Designing an antibody Fv against a DinB family protein from Cytophagales

This site asks a binder to handle several kinds of chemistry at once. Positively charged arginines project from its helices, greasy side chains lie nearby, and proline-rich loops expose backbone groups that must give up water when covered. The problem is to cover the nonpolar surface while finding suitable partners for the charges and polar atoms.

Target sequence: MTIPEIQQTLTDRYRAFLSLTAPLTDAQFYAPTAEGKWSVAETLQHLYLSARPVARLLAGPRDGLHSFGKPVGPSRPYAQLVADYRQALVDNGIKAPASMSARAEDLAERATVENNFAAAHQRVVDVLANWTDDDLESYQVPHPAMGLLTLREMLYFTAYHILHHLEPTRNYLSEKGLD

Starting Fv: VH: DVQLQESGPSLVKPSQTLSLTCSVTGDSVTSGFWSWIRKFPGNRLEYMGYVFTGDFTLYNPSLKSRISITRDTSKNQYYLDLNSVTTEDTATYYCANLLNGYWGQGTLVTVSA VL: DIVLTQSPATLSVTPGNSVSLSCRASQSITDFLHWYQQKSHESPRLLIKYIDDRASGIPSRFRGRGRGTRFRLSINSVETEDFGMYFCQQDLFMKLTFGGGTKLEIK

Predicted structure:
């Protein structure tokens, strides 16, 4: 995907998530989806915490991005990156790191949770205006689940990560008649 | 509940290799960032390096010629090897995963003739 | 390498008073600065991430501020459990370094 396509995909997906959850009462927004499972609030907070470092990295200085060397080859296609991430979850039983997880007692009020989620993803969209498609192939950065990714692959992950949580949330709300 | 536990010798002679093991329970070393950090006498902390997903590493440049951090996913362990030690390498060594807030209890290693 | 310089090296305080600890980076680290506490005979504990974002379970009396090269940790109304070492740490580009530490001790 090109930068404009990535920007559109991010925007469409984070807005779709907010539209899906907008009709919920505050009680429904914070309620666990099942015993031991995240609420919608915790899911949005997790997505915010995952996107925030990406936005900060893209907005920050570029000189130190060479710390992990140059990428060996071009970025994987989006579909292949998604497949590799899903396989990594199966093979390793990967859970979100604590730094990217919400605790129910630490959640802000609903408007703040929703605004943080939207703003972090919109910040990624906005800072991409300062990048070129060639730049996205020039750097690699560490990902806790996938190892070294190009910046383009990191953006593919960020876009997919919204969908990865959106689909189960949509299914849950449909099962509860809250759609 | 995740636990990290350092093990290895408490005394190493100068010029030898210091080898430590971190045993991890409650989480898997197959993904994430698995670090070694040391605390010198006088309370200075030094970040030594990490191994992460795909067996990639990043080392403190001051140690780059002497350090190796590796993992064994079948044992759920990761390791520190520090070559050619001197008395200046006397420190308490911690294994840690900083993104998750996991720390071992630390193990004192003395380098002495 | 990015060097973090902490001051003062030792800070003596009577419980109930407030303190401010300084951390200075040798070059801009934007907001990639974190604070750790280490009490005697304990492992380090994350207090604050990304300048001002308190870690889970950290009391509101701990507050961070700063940007670029100058950062501060404030502790309002110091409690007896707060005595120990405080370290700043940076991870710009996942290259981690620690400051030299500030010892907070009872006056």
């Amino acid at each position: 995907m090109t930068i404009p396509e990535i920007q559109q995909t991010l925007t469409d997906r984070y807005r779709a998530f907010l539209s899906l959850t907008a009709p919920l009462t505050d009680a429904q927004f914070y309620a666990p989806t099942a015993e031991g499972k995240w609420s919608v609030a915790e899911t949005l907070q997790h997505l915010y915490l995952s996107a925030r470092p990406v936005a900060r990295l893209l907005a920050g200085p570029r000189d130190g991005l060479h710390s992990f060397g140059k990428p060996v080859g071009p970025s994987r296609p989006y579909a292949q990156l998604v497949a590799d991430y899903r396989q990594a979850l199966v093979d390793n039983g990967i859970k979100a790191p604590a730094s990217m997880s919400a605790r129910a007692e630490d959640l802000a009020e609903r408007a703040t949770v929703e605004n943080n989620f939207a703003a972090a993803h919109q910040r990624v969209v906005d800072v991409l205006a300062n990048w070129t498609d060639d730049d996205l192939e020039s750097y690699q950065v560490p990902h806790p689940a996938m190892g070294l990714l190009t910046l383009r692959e990191m953006l593919y992950f960020t876009a997919y990560h919204i969908l990865h949580h959106l689909e189960p949330t949509r299914n849950y709300l449909s099962e509860k008649g809250l759609d | 509940d995740v636990q990290l536990q350092e093990s290895g010798p408490s005394l190493v002679k100068p010029s030898q290799t210091l080898s430590l093991t971190c045993s991890v329970t409650g989480d898997s070393v197959t993904s994430g960032f698995w670090s070694w950090i040391r605390k010198f006498p006088g309370n200075r902390l030094e970040y030594m390096g990490y191994v992460f997903t795909g067996d990639f590493t990043l080392y403190n440049p001051s140690l780059k010629s002497r350090i190796s951090i590796t993992r064994d996913t079948s044992k759920n362990q990761y390791y520190l090897d520090l070559n050619s030690v001197t008395t200046e390498d006397t420190a308490t060594y911690y294994c840690a995963n900083l993104l998750n807030g996991y720390w071992g209890q630390g193990t004192l290693v003395t380098v002495s003739a | 390498d990015i060097v973090l310089t902490q001051s003062p090296a030792t800070l003596s305080v009577t419980p109930g008073n407030s303190v401010s600890l300084s951390c200075r980076a040798s070059q801009s680290i934007t907001d990639f600065l974190h604070w750790y506490q280490q009490k005697s005979h304990e492992s380090p504990r994350l207090l604050i991430k990304y300048i001002d974002d308190r870690a889970s379970g950290i009391p509101s009396r701990f507050r961070g501020r700063g940007r670029g090269t100058r950062f501060r940790l404030s502790i309002n109304s110091v409690e007896t459990e707060d005595f120990g070492m405080y370290f700043c740490q940076q991870d710009l580009f996942m290259k981690l370094t620690f400051g030299g530490g500030t010892k907070l001790e009872i006056k």

All structures and effects described here are computed by a model, and none is measured. Binder residues are marked HC (heavy chain) or LC (light chain), and unmarked residues belong to the target. Numbering runs sequentially along each chain rather than following an antibody scheme. Each variant is made from, and compared with, the best design so far, called the incumbent.

1. LC Phe93, in CDR-L3, rests against Leu57, Pro61, Gly64 and Leu65. True or false: LC p.Phe93Tyr would cost the binder some of its binding? Prediction: false; it gains binding, and the variant becomes the incumbent. The ring stays against Leu57, Gly64 and Leu65, and the tyrosine hydrogen-bonds to the Pro61 backbone. The likely advantage is a polar anchor added to a largely preserved hydrophobic fit.

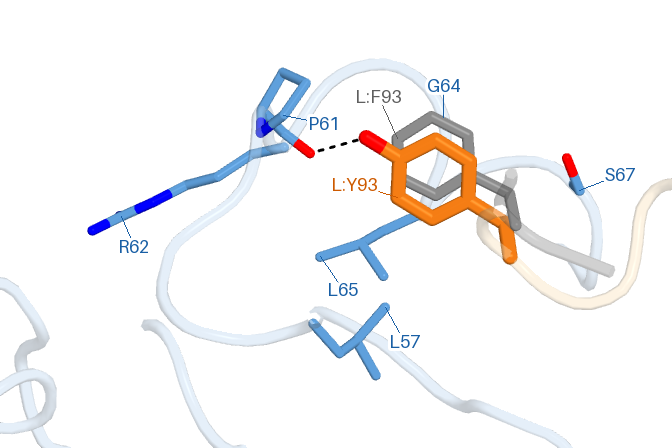
LC p.Phe93Tyr near Leu57, Pro61, Gly64 and Leu65, with the old side chain gray, the new one orange and target residues blue. Only one of the repeated predictions is pictured each time, with dashes for its possible hydrogen bonds; the discussion ignores those that don't recur across predictions.

2. HC Thr30, in CDR-H1, grazes Asn92, while LC Asp53, in CDR-L2, forms a salt bridge with Arg52. Is HC p.Thr30Tyr with LC p.Asp53Tyr a help, a hindrance or neither? Prediction: neither, really, so the incumbent stays. HC Tyr30 hydrogen-bonds to Asn92, and LC Tyr53 hydrogen-bonds to Gln45 and leans on Leu49. Arg52 pairs with LC Asp31 instead, while LC Tyr50 loses touch with Arg52 and Arg56. Gains and losses may simply cancel.

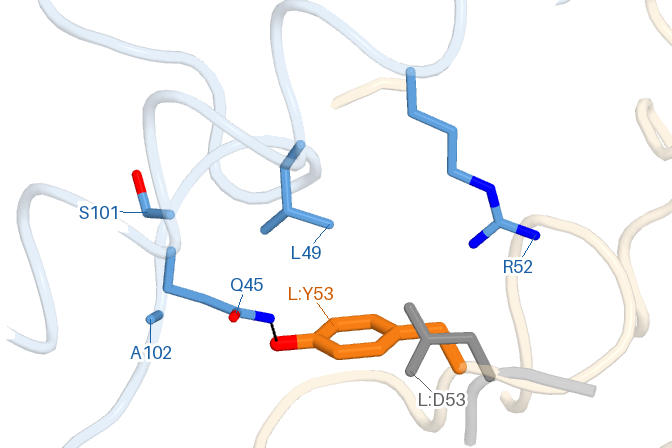
LC p.Asp53Tyr shown with Gln45, Leu49 and Arg52.

3. HC Phe33, in CDR-H1, covers Pro142, His143 and Pro144, and HC Phe56, in CDR-H2, lies on Gly147 and Leu148. What consequence does HC p.Phe33Asp with HC p.Phe56Tyr have? Prediction: binding becomes much weaker, and the pair is dropped. The model cannot place the binder reliably. A carboxylate is a poor replacement for a ring against prolines, which makes HC Asp33 the likelier cause, though neither substitution is tested alone.

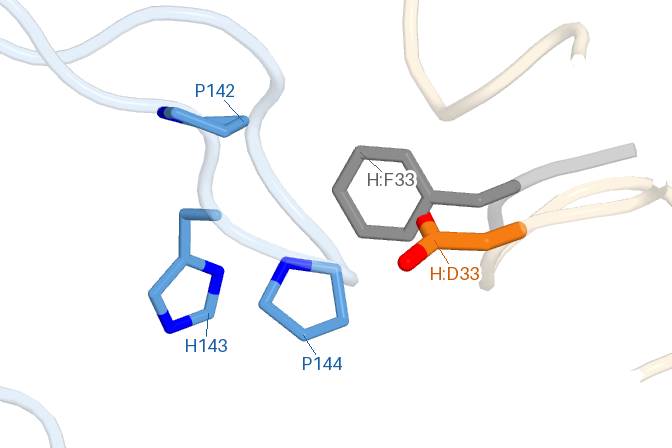
HC p.Phe33Asp shown with Pro142, His143 and Pro144.

4. HC Gly54, in CDR-H2, has no lasting contact with the target. Would HC p.Gly54Lys hurt how this binder sticks? Prediction: yes, badly, and the incumbent stays. No dependable bound structure emerges, so contacts cannot explain the result. Lysine adds bulk and charge and restricts the backbone more than glycine does, which the loop may not accommodate in these particular surroundings.

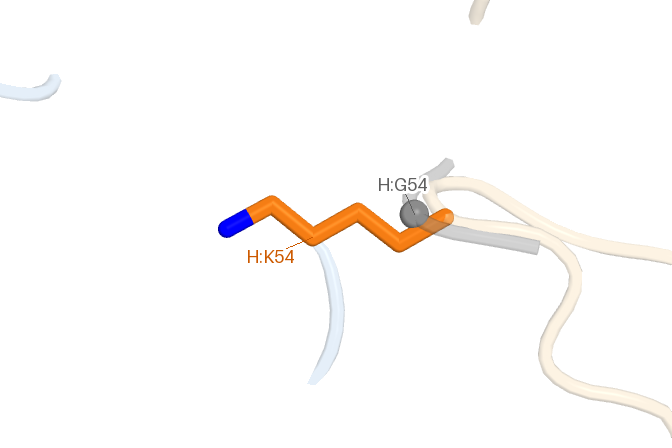
HC p.Gly54Lys, with no target residue near enough to be drawn.

5. LC Tyr50, in CDR-L2, lies against Arg52 and Arg56. True or false: LC p.Tyr50Arg would cost the binder some of its binding? Prediction: true, a great deal is lost, and the substitution is discarded. The modelled complex is too uncertain to read. An aromatic ring can sit favorably against arginines, whereas another arginine probably brings repulsion to an already positive patch.

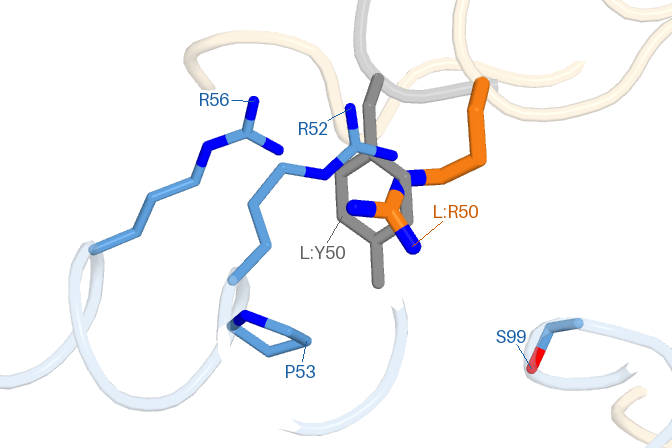
LC p.Tyr50Arg shown with Arg52, Pro53 and Arg56.

6. HC Ser31, in CDR-H1, sits against Ile94. What is your verdict on HC p.Ser31Gly: help, hindrance or neither? Prediction: a hindrance, so serine stays. The glycine loses Ile94 and only brushes Pro144. Covering the isoleucine probably takes at least a small side chain, and glycine may also loosen the loop.

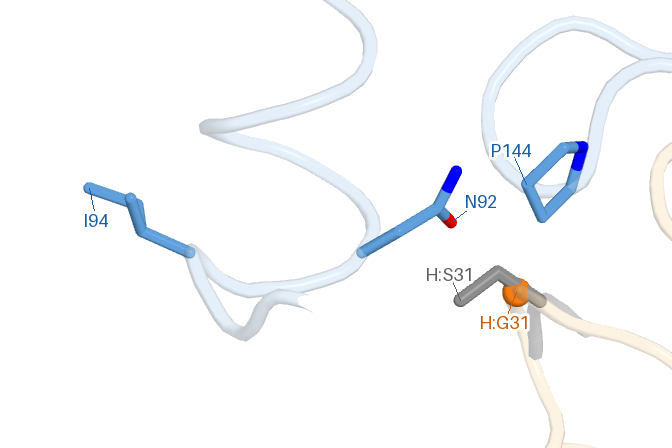
HC p.Ser31Gly shown with Asn92, Ile94 and Pro144.

7. HC Thr30 skims Asn92, and HC Ser31 meets Ile94. HC Asn100, in CDR-H3, touches Pro97 and hydrogen-bonds to the Ala98 backbone, while LC Lys95, in CDR-L3, just reaches Ser67. What follows from combining HC p.Thr30Lys, HC p.Ser31Ala, HC p.Asn100Asp and LC p.Lys95Arg? Prediction: binding becomes stronger, and all four enter the incumbent. HC Lys30 and LC Arg95 settle more fully against Asn92 and Ser67, while HC Ala31 and HC Asp100 keep their predecessors' contacts. Hydrogen bonds from HC Leu99 and LC Lys49 to the Ser99 backbone are lost. Closer packing may outweigh that loss, but no single substitution can be credited.

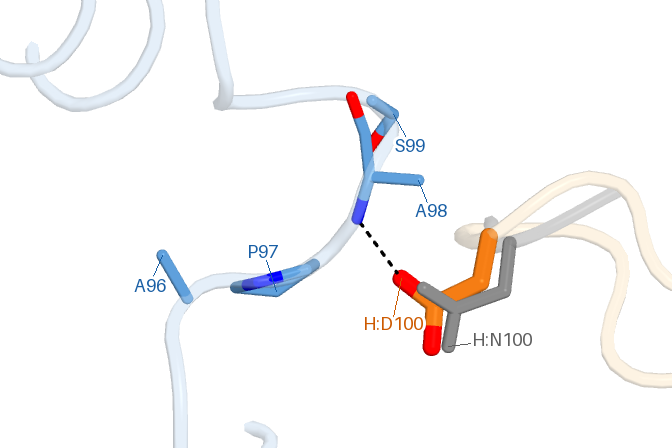
HC p.Asn100Asp shown with Ala96, Pro97, Ala98 and Ser99.

8. LC Thr30, in CDR-L1, makes only glancing contact with Gly60 and Pro61. Would LC p.Thr30Ser hurt binding? Prediction: no, likely no real effect, and threonine is kept. The serine has no steady partner on the target, which suggests that the original contact at this edge contributes little.

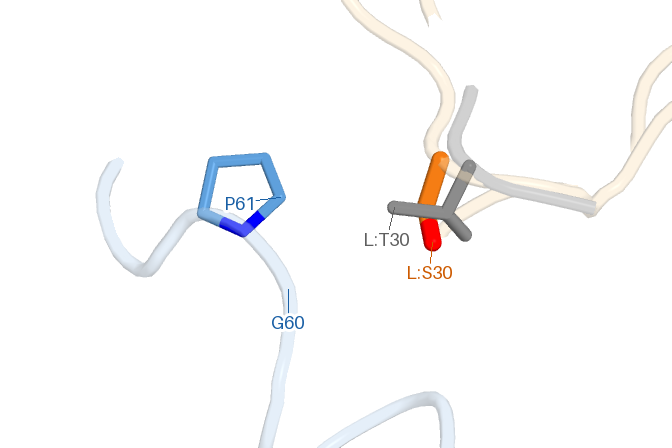
LC p.Thr30Ser shown with Gly60 and Pro61.

9. HC Ala31 touches Ile94, HC Phe33 spans Pro142 to Pro144, the backbone of HC Leu99 in CDR-H3 hydrogen-bonds to Ser99, and LC Thr30 grazes Gly60 and Pro61. True or false: HC p.Ala31Asp, HC p.Phe33Tyr, HC p.Leu99Phe and LC p.Thr30Gly together would cost binding? Prediction: true, the loss is large, and none is kept. No trustworthy arrangement of the complex is found. A charge beside Ile94 or crowding by the larger rings could be responsible, but these effects cannot be separated.

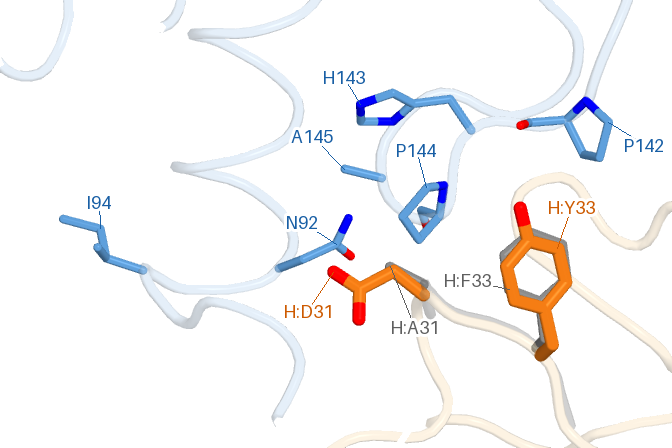
HC p.Phe33Tyr and HC p.Ala31Asp shown with Ile94, Pro142, His143 and Pro144.

10. LC Phe32, in CDR-L1, lies against Arg56. Does LC p.Phe32Tyr help, hinder or do neither? Prediction: it helps, and tyrosine joins the incumbent. The new ring still rests on Arg56, while HC Leu99 loses its hydrogen bond to Ser99 and LC Tyr50 leaves Arg52. These contacts do not explain the gain, although a more polar ring may suit the charged surroundings.

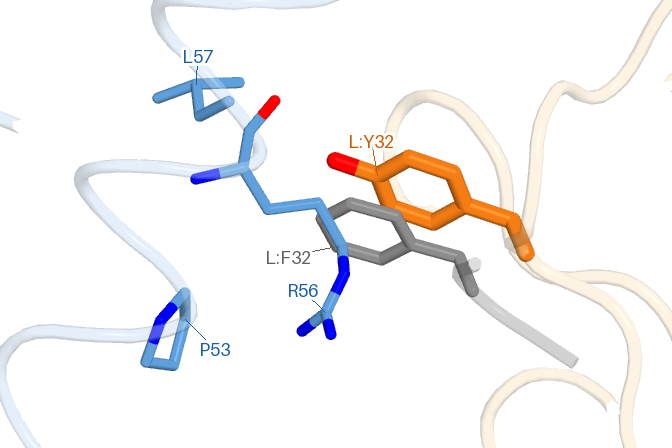
LC p.Phe32Tyr shown with Pro53, Arg56 and Leu57.

11. HC Thr53, in CDR-H2, hydrogen-bonds to the Pro144 backbone and lies along Ala145, Met146 and Gly147. LC Met94, in CDR-L3, touches Phe68 and Pro142. What consequence does HC p.Thr53Ser with LC p.Met94Val have? Prediction: binding becomes much weaker, so the incumbent stands. HC Ser53 bonds to the Ala145 backbone instead and loses Gly147. LC Val94 meets Ser67 and Phe68 but misses Pro142, and HC Phe52 loses Phe68. Despite new contacts elsewhere, the smaller side chains probably leave this hydrophobic region less well filled; either could be responsible.

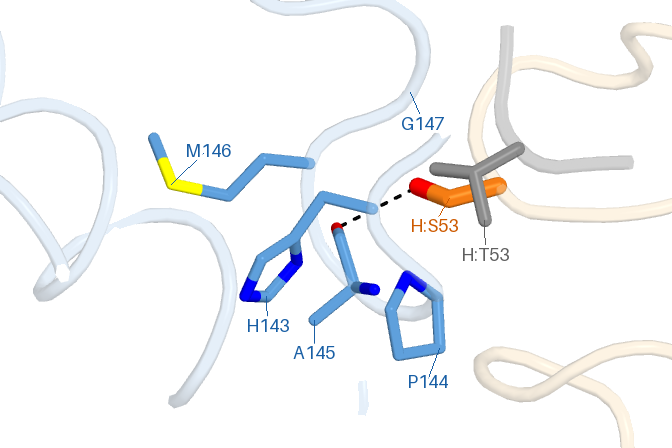
HC p.Thr53Ser shown with Pro144, Ala145, Met146 and Gly147.

12. In CDR-H1, HC Ser28 brushes Asn92 and HC Ala31 rests on Ile94. Would HC p.Ser28Trp with HC p.Ala31Lys hurt binding? Prediction: yes, and both are set aside. The tryptophan still only brushes Asn92, while the lysine trades Ile94 for a hydrogen bond to the Lys95 backbone. HC Phe33 loses Pro144, HC Thr53 loses Ala145, and HC Phe52 shifts from Phe68 to His143 and Pro144. The added bulk seems to disturb the neighboring fit.

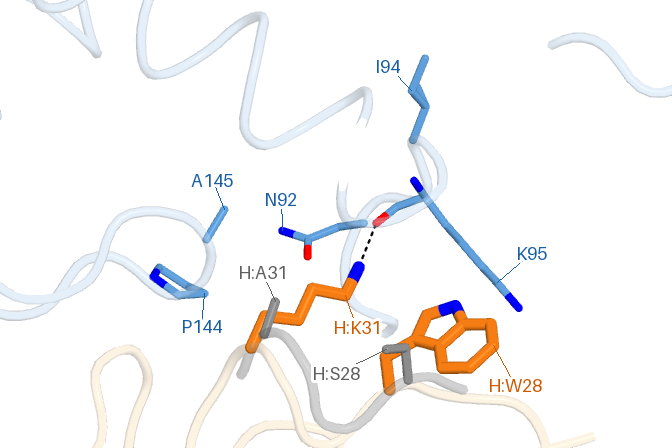
HC p.Ala31Lys and HC p.Ser28Trp shown with Asn92, Ile94, Lys95 and Pro144.

13. In CDR-H2, HC Tyr50 touches Phe68, and HC Gly54 has no steady partner. True or false: HC p.Tyr50Met with HC p.Gly54Lys would cost binding? Prediction: false; the gain is large, and this variant becomes the incumbent. HC Met50 grazes Pro142, HC Phe33 gains contact with His143, and HC Phe52 leaves Phe68. HC Lys54 lies near the like-charged Arg76, so the contacts offer little explanation. The same lysine fares badly in variant 4. Flexible methionine may let the loop accommodate it, but the substitutions from variants 7 and 10 are now present too, and methionine is never tested alone.

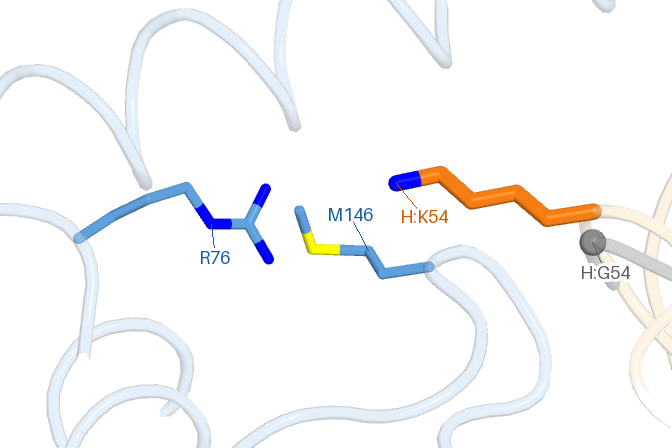
HC p.Gly54Lys shown with Arg76 and Met146.

14. HC Thr53 bonds to the Pro144 backbone and lines Ala145 to Gly147, while HC Leu99 touches Pro144 and bonds through its backbone to Ser99. What is your verdict on HC p.Thr53Val with HC p.Leu99Ala? Prediction: neither help nor hindrance, and the incumbent stays. Valine gives up the hydrogen bond but keeps the packing. Alanine only grazes Ser99, and HC Asp100 loses its contacts with Pro97 and the Ala98 backbone. Considered with variant 11, this suggests that a branched shape matters more than a hydroxyl at HC position 53, though both tests include another substitution.

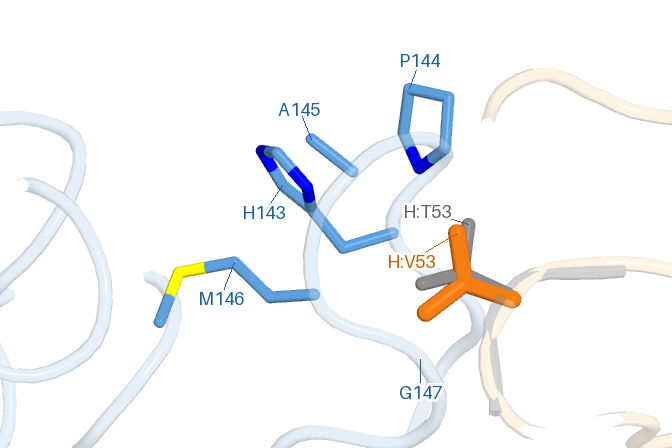
HC p.Thr53Val shown with Pro144, Ala145, Met146 and Gly147.

15. LC Asp53 pairs with Arg52. What consequence does LC p.Asp53Glu have for binding? Prediction: essentially none, and aspartate remains. Glutamate keeps the salt bridge, while HC Leu99 gains packing against Ser99 and LC Ser56 against Arg103. The long, flexible arginine can probably meet an acid of either length.

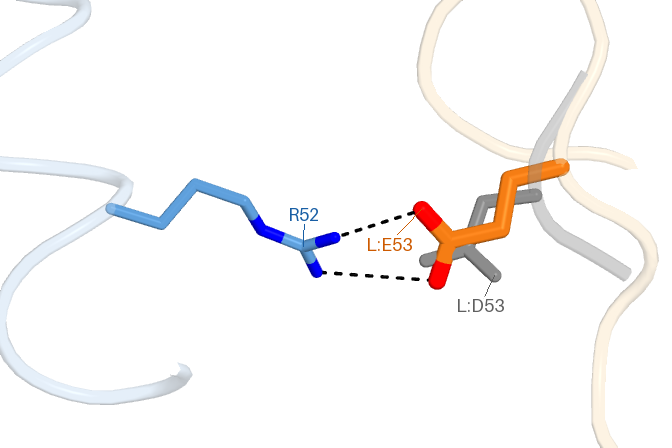
LC p.Asp53Glu shown with Arg52.

16. HC Phe56 covers Gly147 and Leu148, and HC Tyr102, in CDR-H3, touches Ala98. Would HC p.Phe56Leu with HC p.Tyr102Leu hurt binding? Prediction: no, likely no real effect, and neither is adopted. HC Leu56 covers the same residues, whereas HC Leu102 has no lasting contact. HC Ala31 gains Ala145, HC Thr53 loses its bond to Pro144, and LC Arg95 leaves Ser67. An aliphatic side chain appears sufficient over Leu148.

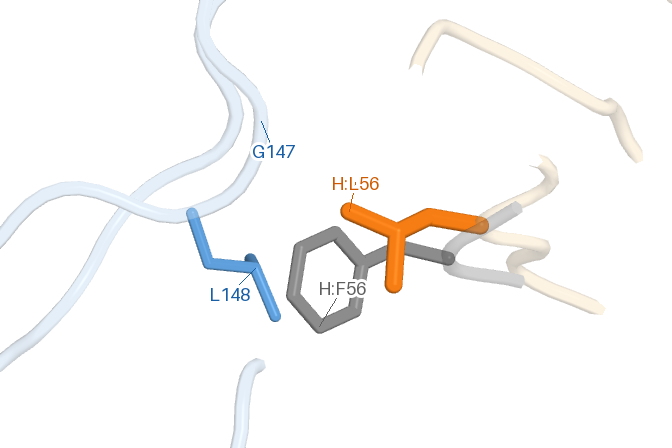
HC p.Phe56Leu shown with Gly147 and Leu148.

17. HC Phe33 and HC Thr53 together cover Pro142 to Gly147. HC Asp100 lies on Pro97 and Ala98 and hydrogen-bonds to Ala98 and Ser99, while LC Arg95 touches Ser67. True or false: HC p.Phe33Met, HC p.Thr53Ile, HC p.Asp100Ser and LC p.Arg95Ile together would cost binding? Prediction: true, much is lost, and the incumbent stays. The binder's placement becomes too uncertain to interpret. Losing the ring over the prolines or the aspartate's hydrogen bonds could matter, but no substitution is isolated.

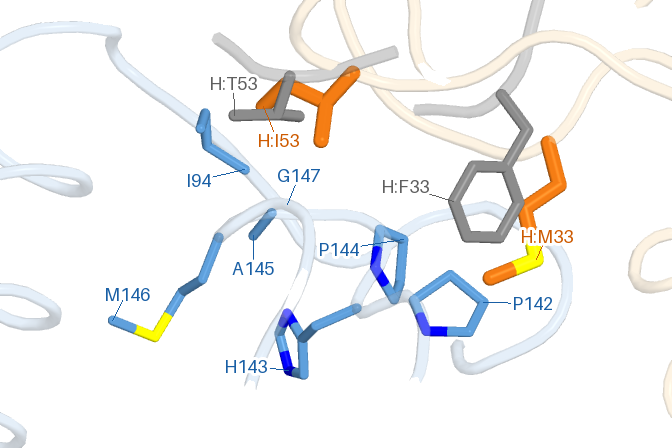
HC p.Thr53Ile and HC p.Phe33Met shown with Ile94 and the stretch from Pro142 to Gly147.

The best design overall is variant 13, predicted to bind far better than the start, with a confidently modelled interface. It carries HC p.Thr30Lys, p.Ser31Ala, p.Tyr50Met, p.Gly54Lys and p.Asn100Asp, together with LC p.Phe32Tyr, p.Phe93Tyr and p.Lys95Arg.

Final Fv: VH: DVQLQESGPSLVKPSQTLSLTCSVTGDSVKAGFWSWIRKFPGNRLEYMGMVFTKDFTLYNPSLKSRISITRDTSKNQYYLDLNSVTTEDTATYYCANLLDGYWGQGTLVTVSA VL: DIVLTQSPATLSVTPGNSVSLSCRASQSITDYLHWYQQKSHESPRLLIKYIDDRASGIPSRFRGRGRGTRFRLSINSVETEDFGMYFCQQDLYMRLTFGGGTKLEIK

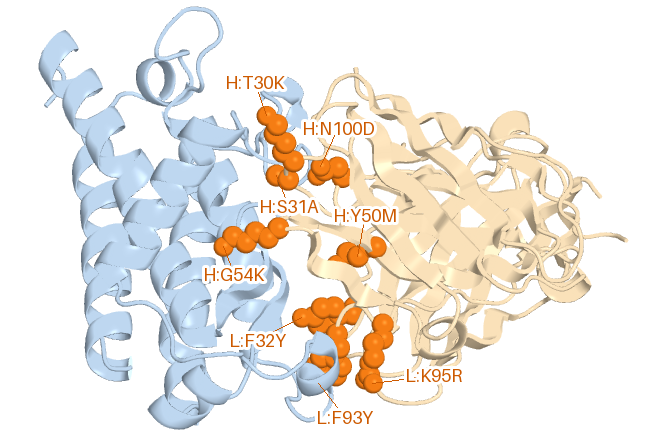
The whole final complex, with the target pale blue, the binder pale orange and side chains that differ from the start as orange spheres.

The predictions favor a binder that covers Pro142 to Leu148 with mostly nonpolar side chains. HC Phe33 and HC Phe52 supply rings, LC Met94 reaches both Pro142 and Phe68, and HC Gly32 makes a backbone hydrogen bond to Pro144. Threonine or valine appears to serve at HC position 53, and phenylalanine or leucine at HC position 56. Nearby, Ile94 seems best matched by a small side chain such as HC Ala31, while HC Asp100 hydrogen-bonds to Ala98 and Ser99. HC Met50 and HC Lys54 are favored as a pair in this background.

On the helical side, the predictions favor aromatic rings and acids around Arg52 and Arg56: LC Tyr32, LC Tyr50, LC Asp31 and an acid at LC position 53, although tyrosine is tolerated there in one combination. LC Tyr93 suits the patch around Leu65 because it can both pack and bond to the Pro61 backbone.

They argue against arginine at LC position 50, glycine at HC position 31 and HC Lys54 introduced alone into the early design. With less certainty, since other substitutions accompany each case, they also disfavor replacing HC Phe33, putting a charge at HC position 31, and shrinking HC Thr53 and LC Met94 together.